Shaping a minibinder against super-infection exclusion protein B

A binder for this site has to satisfy two kinds of chemistry at once. The surface mixes nonpolar and aromatic side chains, which can be buried away from water, with charged and polar groups, which are costly to bury without a partner. The target is super-infection exclusion protein B from Gammaproteobacteria, possibly just one domain of it, and the binder has 88 residues. All structures and effects on binding here come from computation, not measurement.

Target sequence: IKMQNDKVRSVIQNLTEEQSMVLCAALNEGRKYVVTSKQFPYISELIELGVLNKTFSRWNGKHILFPIEDIYWTELVASYDPYNIEIKPRPRSK

Starting binder: MKLKEVIKLVSKIQKALNKGKALSEEEVKKLLEEVVESAPEEKKKIIEKEDKNGRVSYEAFFVDEKGREFELLVEKDKDGKFSMYLIF

Folding the sequences together gives this model.
Amino acid sequence: IKMQNDKVRSVIQNLTEEQSMVLCAALNEGRKYVVTSKQFPYISELIELGVLNKTFSRWNGKHILFPIEDIYWTELVASYDPYNIEIKPRPRSK
Amino acid sequence: MKLKEVIKLVSKIQKALNKGKALSEEEVKKLLEEVVESAPEEKKKIIEKEDKNGRVSYEAFFVDEKGREFELLVEKDKDGKFSMYLIF
């Protein structure tokens, strides 16, 4: 659990701008999934990182819904700054 | 048009909808008209679709401050309730 939490925080700490904005939209709407028109490179990156779940993705006729994994969602919620619309990594020692 | 401002607007509207506020179709269209104004000329239109189950969707493109294109999707379910999504 501690090693998994360290990995989760490291991934969140190193998100690119596009990866962050995709997740910020979901966080701001309170939805544990990302909606996209196709699997853009930043979506594929989030899948490879383990943040998005491809296995349970859903096609709704035009858009793909990718669930956000619970272990990432918990840390994302804790790290989200809704005033600045950004994910601010929390200090590891605190 | 700033992407962060659109995210805040969508959040504000979705929270109001979750508390039972009703949106009219006219309010939705006004919002989408404001958003679509930043889109490329060939995409300056609101795309409206209705499926065979009576669900309606409205789609508008916008361009953020860095020139990136995004979609705002609004769906009306069979009960007349609106949901709003930012599409990347």

The binder meets the target mainly through its first helix and its fourth strand. Each trial makes one or more swaps in the current lead, initially the starting binder, and is compared with it.

Trial 1. The swap Ile87→Met alters a fourth-strand residue that rests against the target's Val35, Thr36, Ser37 and His63. Predicted affinity is about the same, and the lead stays. Methionine keeps only the Val35 and His63 contacts, while the binder's Tyr85 gains one with Val35. The position seems to tolerate a nonpolar side chain of another shape.

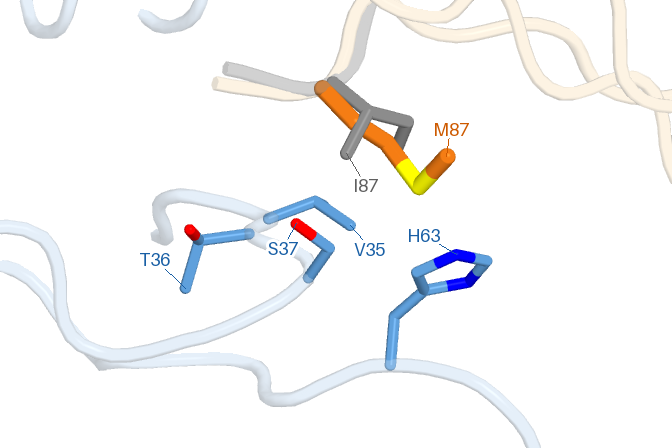
Ile87→Met beside target Val35, Thr36, Ser37 and His63, with the old side chain gray, the new one orange and target residues blue. Dashes in these pictures mark polar contacts in a single prediction; the text counts only contacts that most of the models share.

Trial 2. Tyr85→Arg replaces a ring on the same strand that hydrogen-bonds to the target's Arg31 and lies against both it and Tyr33. There is no real change in predicted affinity, so the swap is dropped. The variant cannot be placed reliably on the target, which leaves the arginine's contacts unknown.

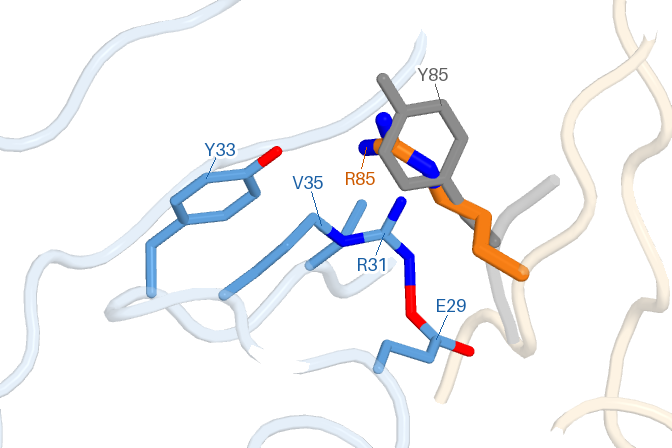
Tyr85→Arg near target Glu29, Arg31, Tyr33 and Val35.

Trial 3. Phe88→Leu changes the binder's last residue, whose ring sits among the target's Met21, Val22, Ala25 and Tyr42 while its backbone hydrogen-bonds to Thr36. Predicted affinity holds level, and phenylalanine stays. Again the modelled placement is uncertain, so this is weak evidence that leucine can do the ring's job.

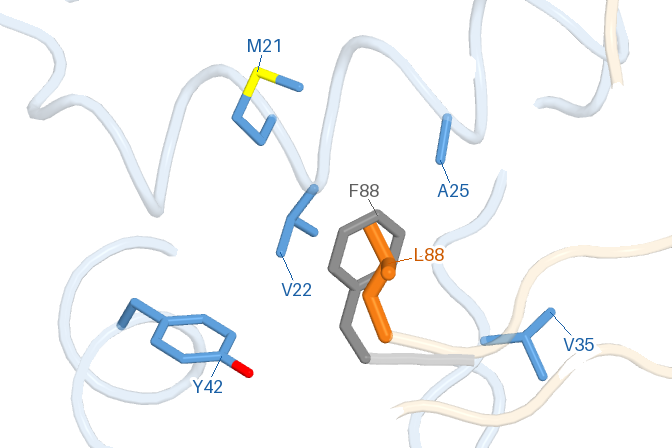
Phe88→Leu with target Met21, Val22, Ala25, Val35 and Tyr42.

Trial 4. In the first helix, Gln14→Asn shortens a side chain that hydrogen-bonds to the target's Arg31. Predicted affinity is higher, and this becomes the current lead. Asparagine instead touches and hydrogen-bonds to the target's Glu29, as the backbone of binder Ser11 now does too, and binder Ile7 reaches target Ala25. The shorter amide may let the two helices settle together better.

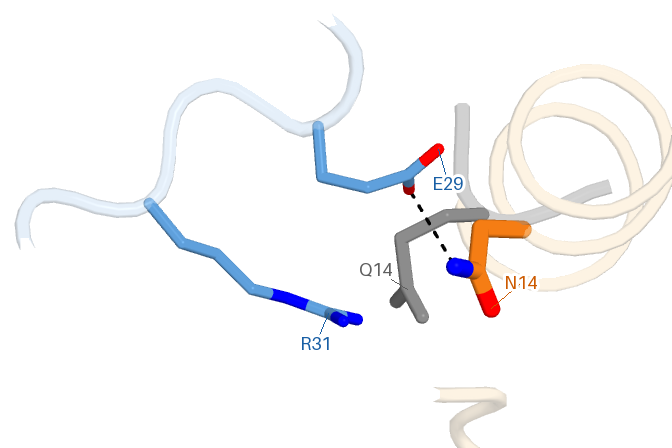
Gln14→Asn with target Glu29 and Arg31.

Trial 5. Further along that helix, Asn18→Arg puts a positive charge at a position with no steady target contact. The lead is kept, since predicted affinity hardly moves. Arginine only grazes the target's Glu29, probably too loosely for the opposite charges to matter.

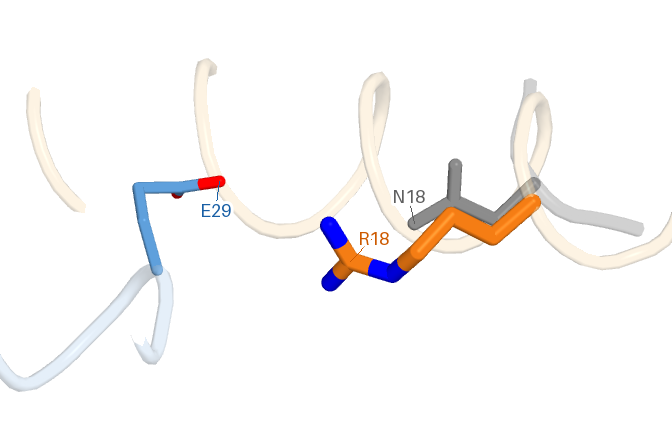
Asn18→Arg near target Glu29.

Trial 6. Met84→Ser and Tyr85→Gln are made together on the fourth strand. The methionine's backbone hydrogen-bonds to the target's Arg31, and the tyrosine now lies against Arg31, Tyr33 and Val35. The pair gives higher predicted affinity and is carried forward. Serine preserves the backbone bond, while glutamine hydrogen-bonds to Arg31 and still touches Val35. A neutral amide plausibly suits this partly polar patch, but neither swap can be credited alone.

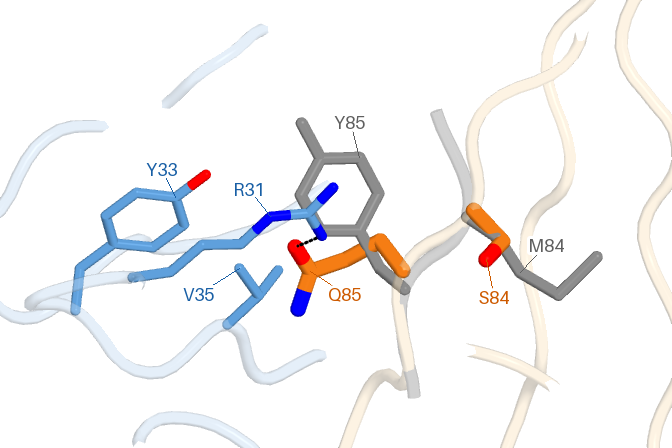
Met84→Ser and Tyr85→Gln with target Arg31, Tyr33 and Val35.

Trial 7. On the third strand, Phe70→His exchanges a ring that only brushes the target's Tyr42. Predicted affinity rises, making this the current lead. Histidine settles against target Phe40. Elsewhere, binder Arg68 meets target Tyr42, binder Ile7 meets target Met21, and the backbone of binder Phe88 bonds to target Ser37. A smaller, more polar ring may allow a closer fit here.

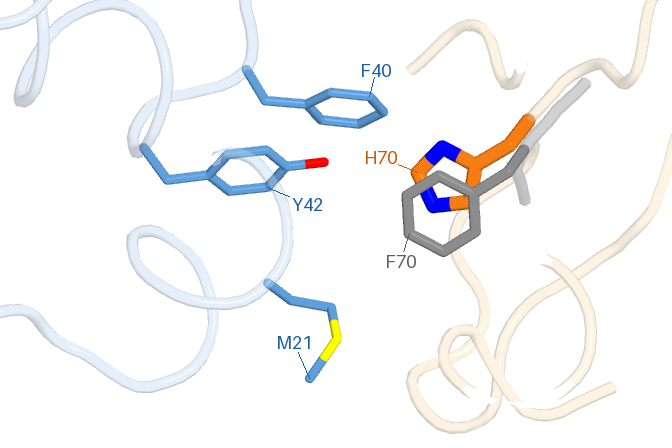
Phe70→His with target Met21, Phe40 and Tyr42.

Trial 8. Ser11→Ala removes a hydroxyl from a first-helix residue whose backbone hydrogen-bonds to the target's Glu29. Predicted affinity is lower, so serine stays. Alanine makes only glancing contact with target Asn28. The backbone bond goes, as do those from binder Asn14 to target Glu29 and from binder Gln85 to target Arg31. Since alanine has the same backbone, the likely cause is a shift that disturbs this polar network.

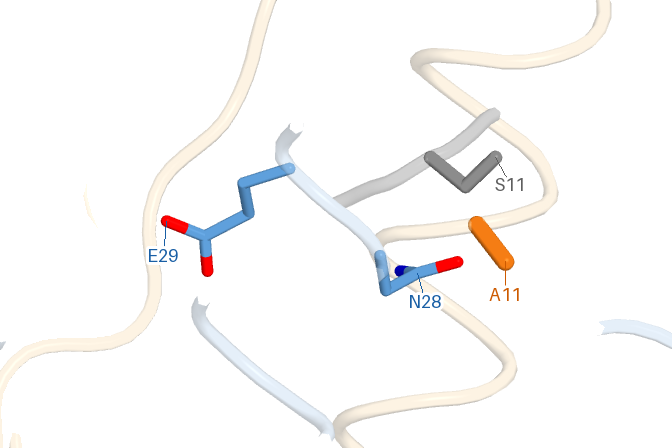
Ser11→Ala with target Asn28 and Glu29.

Trial 9. Val10→Asn, Ile87→Tyr and Phe88→Gly come together. On the target, the valine touches Glu29, and the isoleucine covers Val35, Thr36, Ser37 and His63. The phenylalanine contacts Val22 and Ala25, with backbone hydrogen bonds to Val35, Thr36 and Ser37. Predicted affinity is far lower, and all three are discarded. No dependable bound structure emerges. Removing the ring or crowding position 87 could be responsible, but the effects cannot be separated.

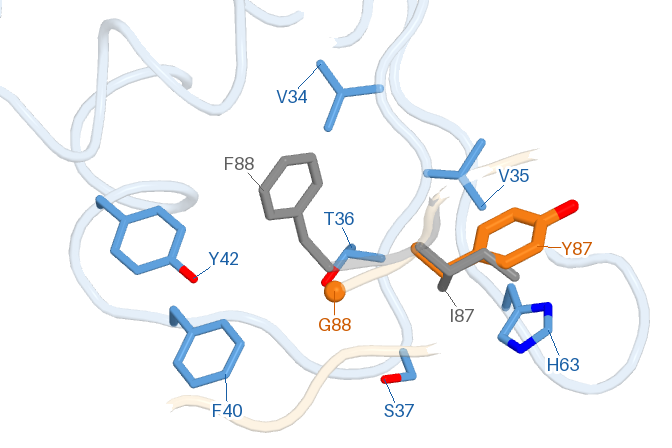
Ile87→Tyr and Phe88→Gly, laid onto the earlier design's pose, with target Val34, Val35, Thr36, Ser37, Phe40, Tyr42 and His63.

Trial 10. Ile7→Val trims one carbon from a first-helix residue nestled among the target's Met21, Cys24, Ala25, Asn28 and Ile85. Predicted affinity falls sharply, and the lead is unchanged. Valine reaches only Ile85, and the hydrogen bonds from binder Ser11 to target Glu29 and from binder Ser84 and Gln85 to target Arg31 disappear. In this setting, the extra carbon seems to help seat the helix.

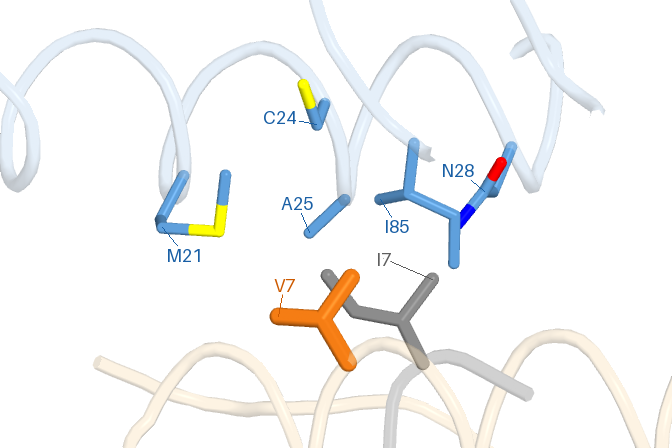
Ile7→Val with target Met21, Cys24, Ala25, Asn28 and Ile85.

Trial 11. Asn18→Arg is tried on the current lead, where the asparagine still has no steady partner. Predicted affinity is essentially unchanged, and the swap is not kept. This time arginine forms a salt bridge with target Glu29. At the rim of an interface, such a pair may do little more than replace each charge's contacts with water.

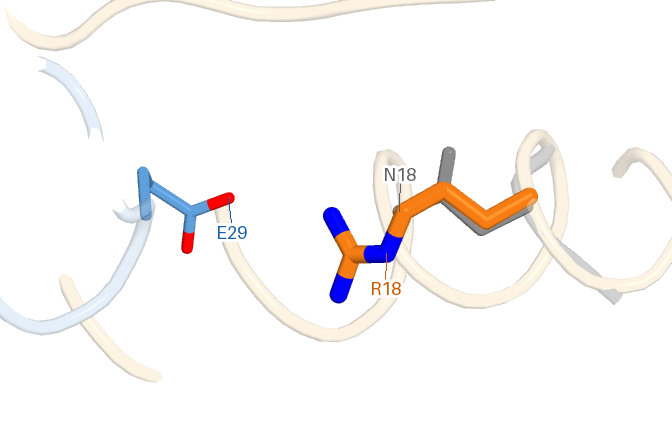
Asn18→Arg beside target Glu29.

Trial 12. Ile7→Val is combined with Glu41→Gly and Ile87→Val. The two isoleucines have the contacts described in trials 9 and 10, while Glu41 lies in a binder loop without steady target contact. The combination has higher predicted affinity and becomes the current lead. Val7 touches target Met21 and Ile85, Val87 keeps all four of its predecessor's partners, and Gly41 has none. Binder Leu3 gains target Glu18 and binder Glu71 pairs with target Lys62, but binder residues 10, 11 and 14 lose their links to target Glu29. The contacts do not explain the reversal from trial 10. One or both companion swaps apparently change what position 7 can accept.

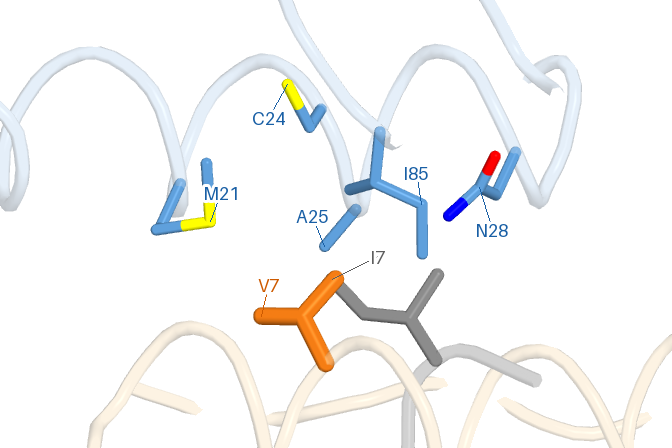
Ile7→Val among target Met21, Cys24, Ala25, Asn28 and Ile85.

Trial 13. Phe88→Tyr adds a hydroxyl to the terminal ring, which now sits against the target's Val22, Ala25 and Tyr42. The result is lower predicted affinity, so phenylalanine is retained. Tyrosine loses Ala25 and reaches target Val34 and Ile43, while binder Val87 loses target Ser37. Its hydroxyl finds no hydrogen bond on the target, and burying it in this largely nonpolar pocket probably costs more than the new contacts repay.

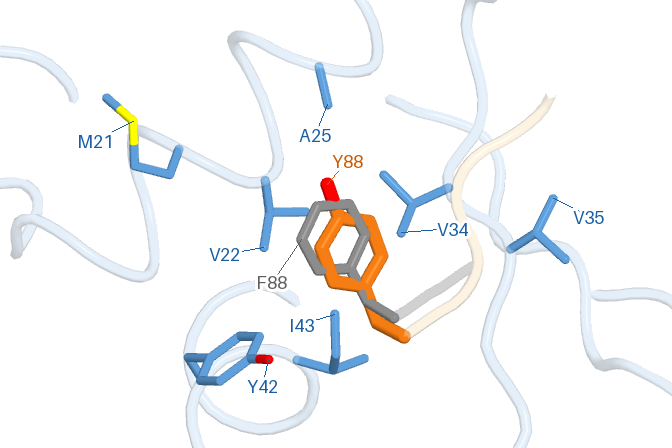
Phe88→Tyr with target Met21, Val22, Ala25, Val34, Val35, Tyr42 and Ile43.

Trial 14. Ser11→Ala is repeated, with the serine now only skimming the target's Asn28 and Ile85. Predicted affinity stays about where it was, as does the lead. Alanine skims the same two residues. The contrast with trial 8 suggests that serine matters when this part of the helix is hydrogen-bonded to target Glu29, a link already lost here.

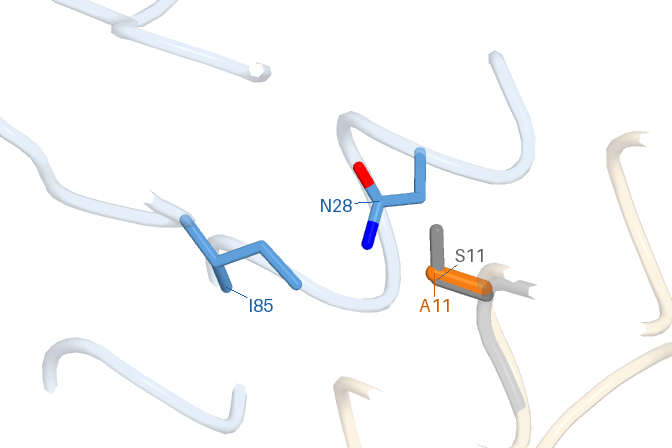
Ser11→Ala with target Asn28 and Ile85.

Trial 15. Leu73→Met changes a third-strand residue in faint contact with the target's His63. It makes no appreciable difference to predicted affinity and is set aside. Methionine does lie more fully against the histidine, but the gain may be offset by the cost of restraining a more flexible side chain.

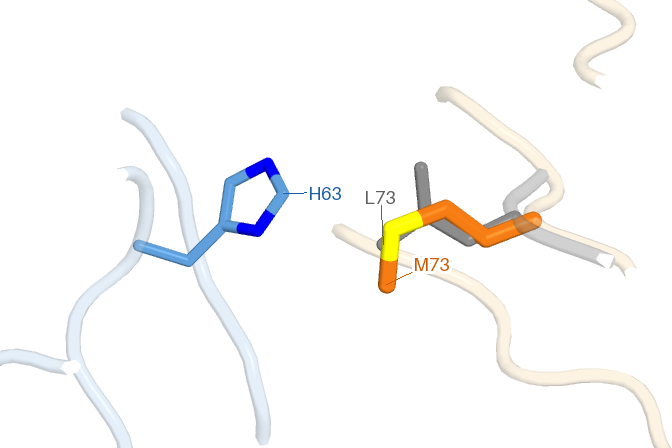
Leu73→Met next to target His63.

Trial 16. Also on the third strand, Arg68→Asn replaces a residue that forms a salt bridge with the target's Glu18 and leans on Phe40 and Tyr42. Predicted affinity is higher, and the variant takes over as the current lead. Asparagine keeps only Phe40. The first helix changes partners: Leu3 gains target Tyr42, Lys4 gains Glu17 and Val7 gains Ala25, while Leu3 loses Met21 and Lys4 loses Asn84 and Ile85. Removing the long arginine may make room for the helix, outweighing the salt bridge.

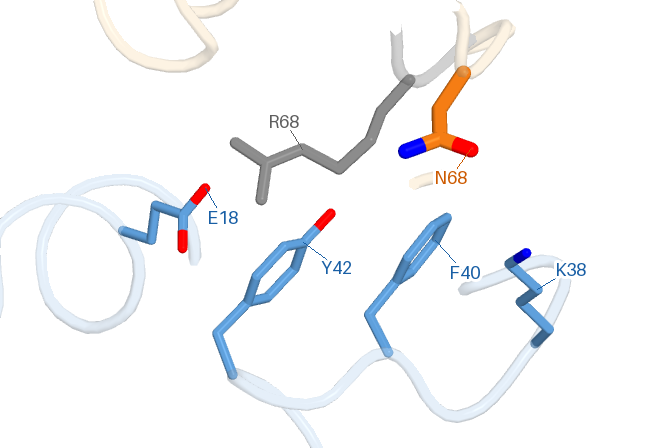
Arg68→Asn with target Glu18, Lys38, Phe40 and Tyr42.

Trial 17. Leu3→Val shortens a first-helix side chain that touches the target's Glu18 and Tyr42. Predicted affinity is much the same, so leucine stays. Valine keeps Tyr42 alone. Binder Lys66 loses its salt bridge to target Glu18, while binder Ser11 and Glu71 gain hydrogen bonds to target Asn28 and His63, respectively. These changes may roughly cancel.

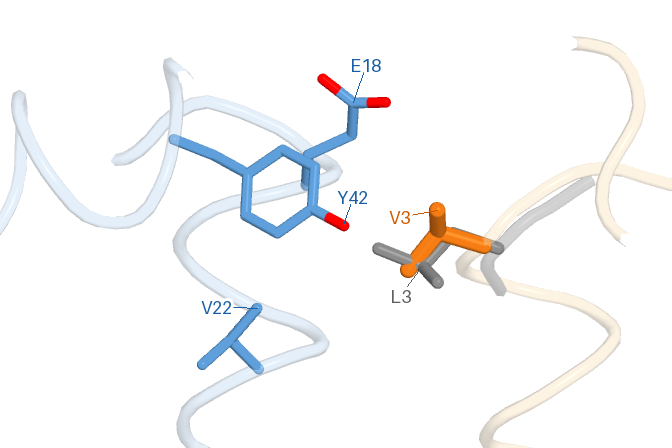
Leu3→Val with target Glu18, Val22 and Tyr42.

Trial 18. Lys8→Thr replaces a first-helix lysine that lies against the target's Ile85. With no clear shift in predicted affinity, the swap is left out. Threonine hardly reaches Ile85 and binder Ser11 loses it, although binder Leu3 regains target Met21. The lysine's contact appears to be a minor one.

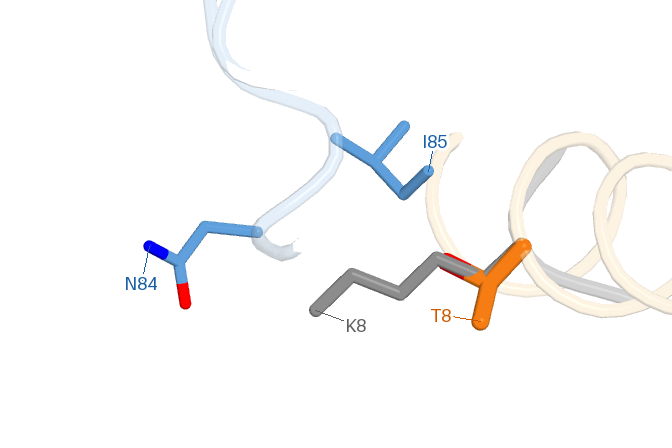
Lys8→Thr with target Asn84 and Ile85.

Trial 19. In a binder loop, Lys66→Gly removes a side chain that forms a salt bridge with the target's Glu18. Predicted affinity is about equal, and the lead stands. Glycine has no steady target contact, so this charge pair probably contributes little.

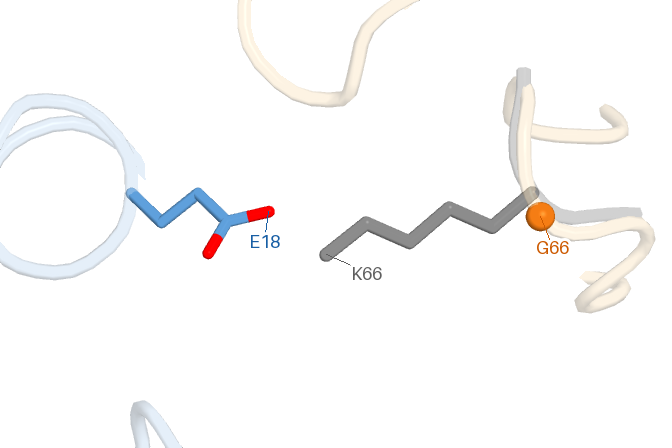
Lys66→Gly near target Glu18.

The best design overall is the one from trial 16, with far higher predicted affinity than the start and a confidently modelled interface. It carries Ile7→Val, Gln14→Asn, Glu41→Gly, Arg68→Asn, Phe70→His, Met84→Ser, Tyr85→Gln and Ile87→Val.

Final binder: MKLKEVVKLVSKINKALNKGKALSEEEVKKLLEEVVESAPGEKKKIIEKEDKNGRVSYEAFFVDEKGNEHELLVEKDKDGKFSSQLVF

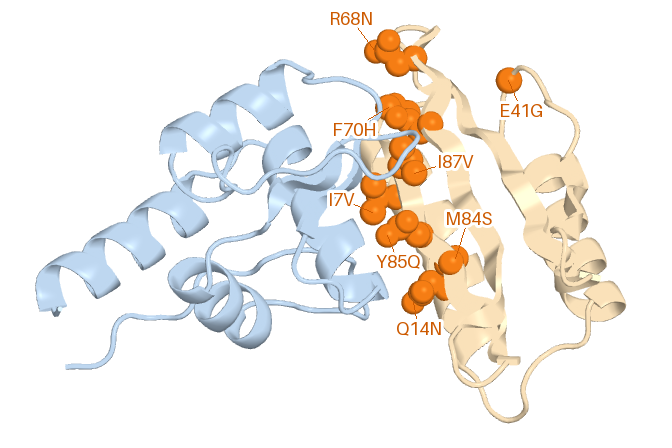
The whole final complex, with the target pale blue, the binder pale orange and side chains that differ from the start as orange spheres.

The predictions favor a binder whose last strand lies along target residues 35 to 37 and ends in backbone hydrogen bonds to them. Position 88 suits a nonpolar ring, with phenylalanine against target Val22, Ala25, Thr36 and Phe40. Position 87 takes a moderately sized nonpolar side chain over target Val35 and His63. Serine at 84 and glutamine at 85, supported only as a pair, suit the region around target Arg31 and Tyr33. Near target Phe40, compact polar residues are favored: asparagine at 68 and histidine at 70.

On the first helix, the predictions favor a branched nonpolar residue at 7, facing target Met21 and Ala25, while leucine or valine serves at 3 against target Tyr42. Asparagine is preferred to glutamine at 14, though its hydrogen bond does not survive into the final design, and serine is the safer choice at 11.

The changes to avoid are a hydroxyl on the ring at 88, the combined swaps of trial 9, and shrinking position 7 without checking the rest of the design. Salt bridges to target Glu18 and Glu29 bring little predicted benefit and appear less important than close fit.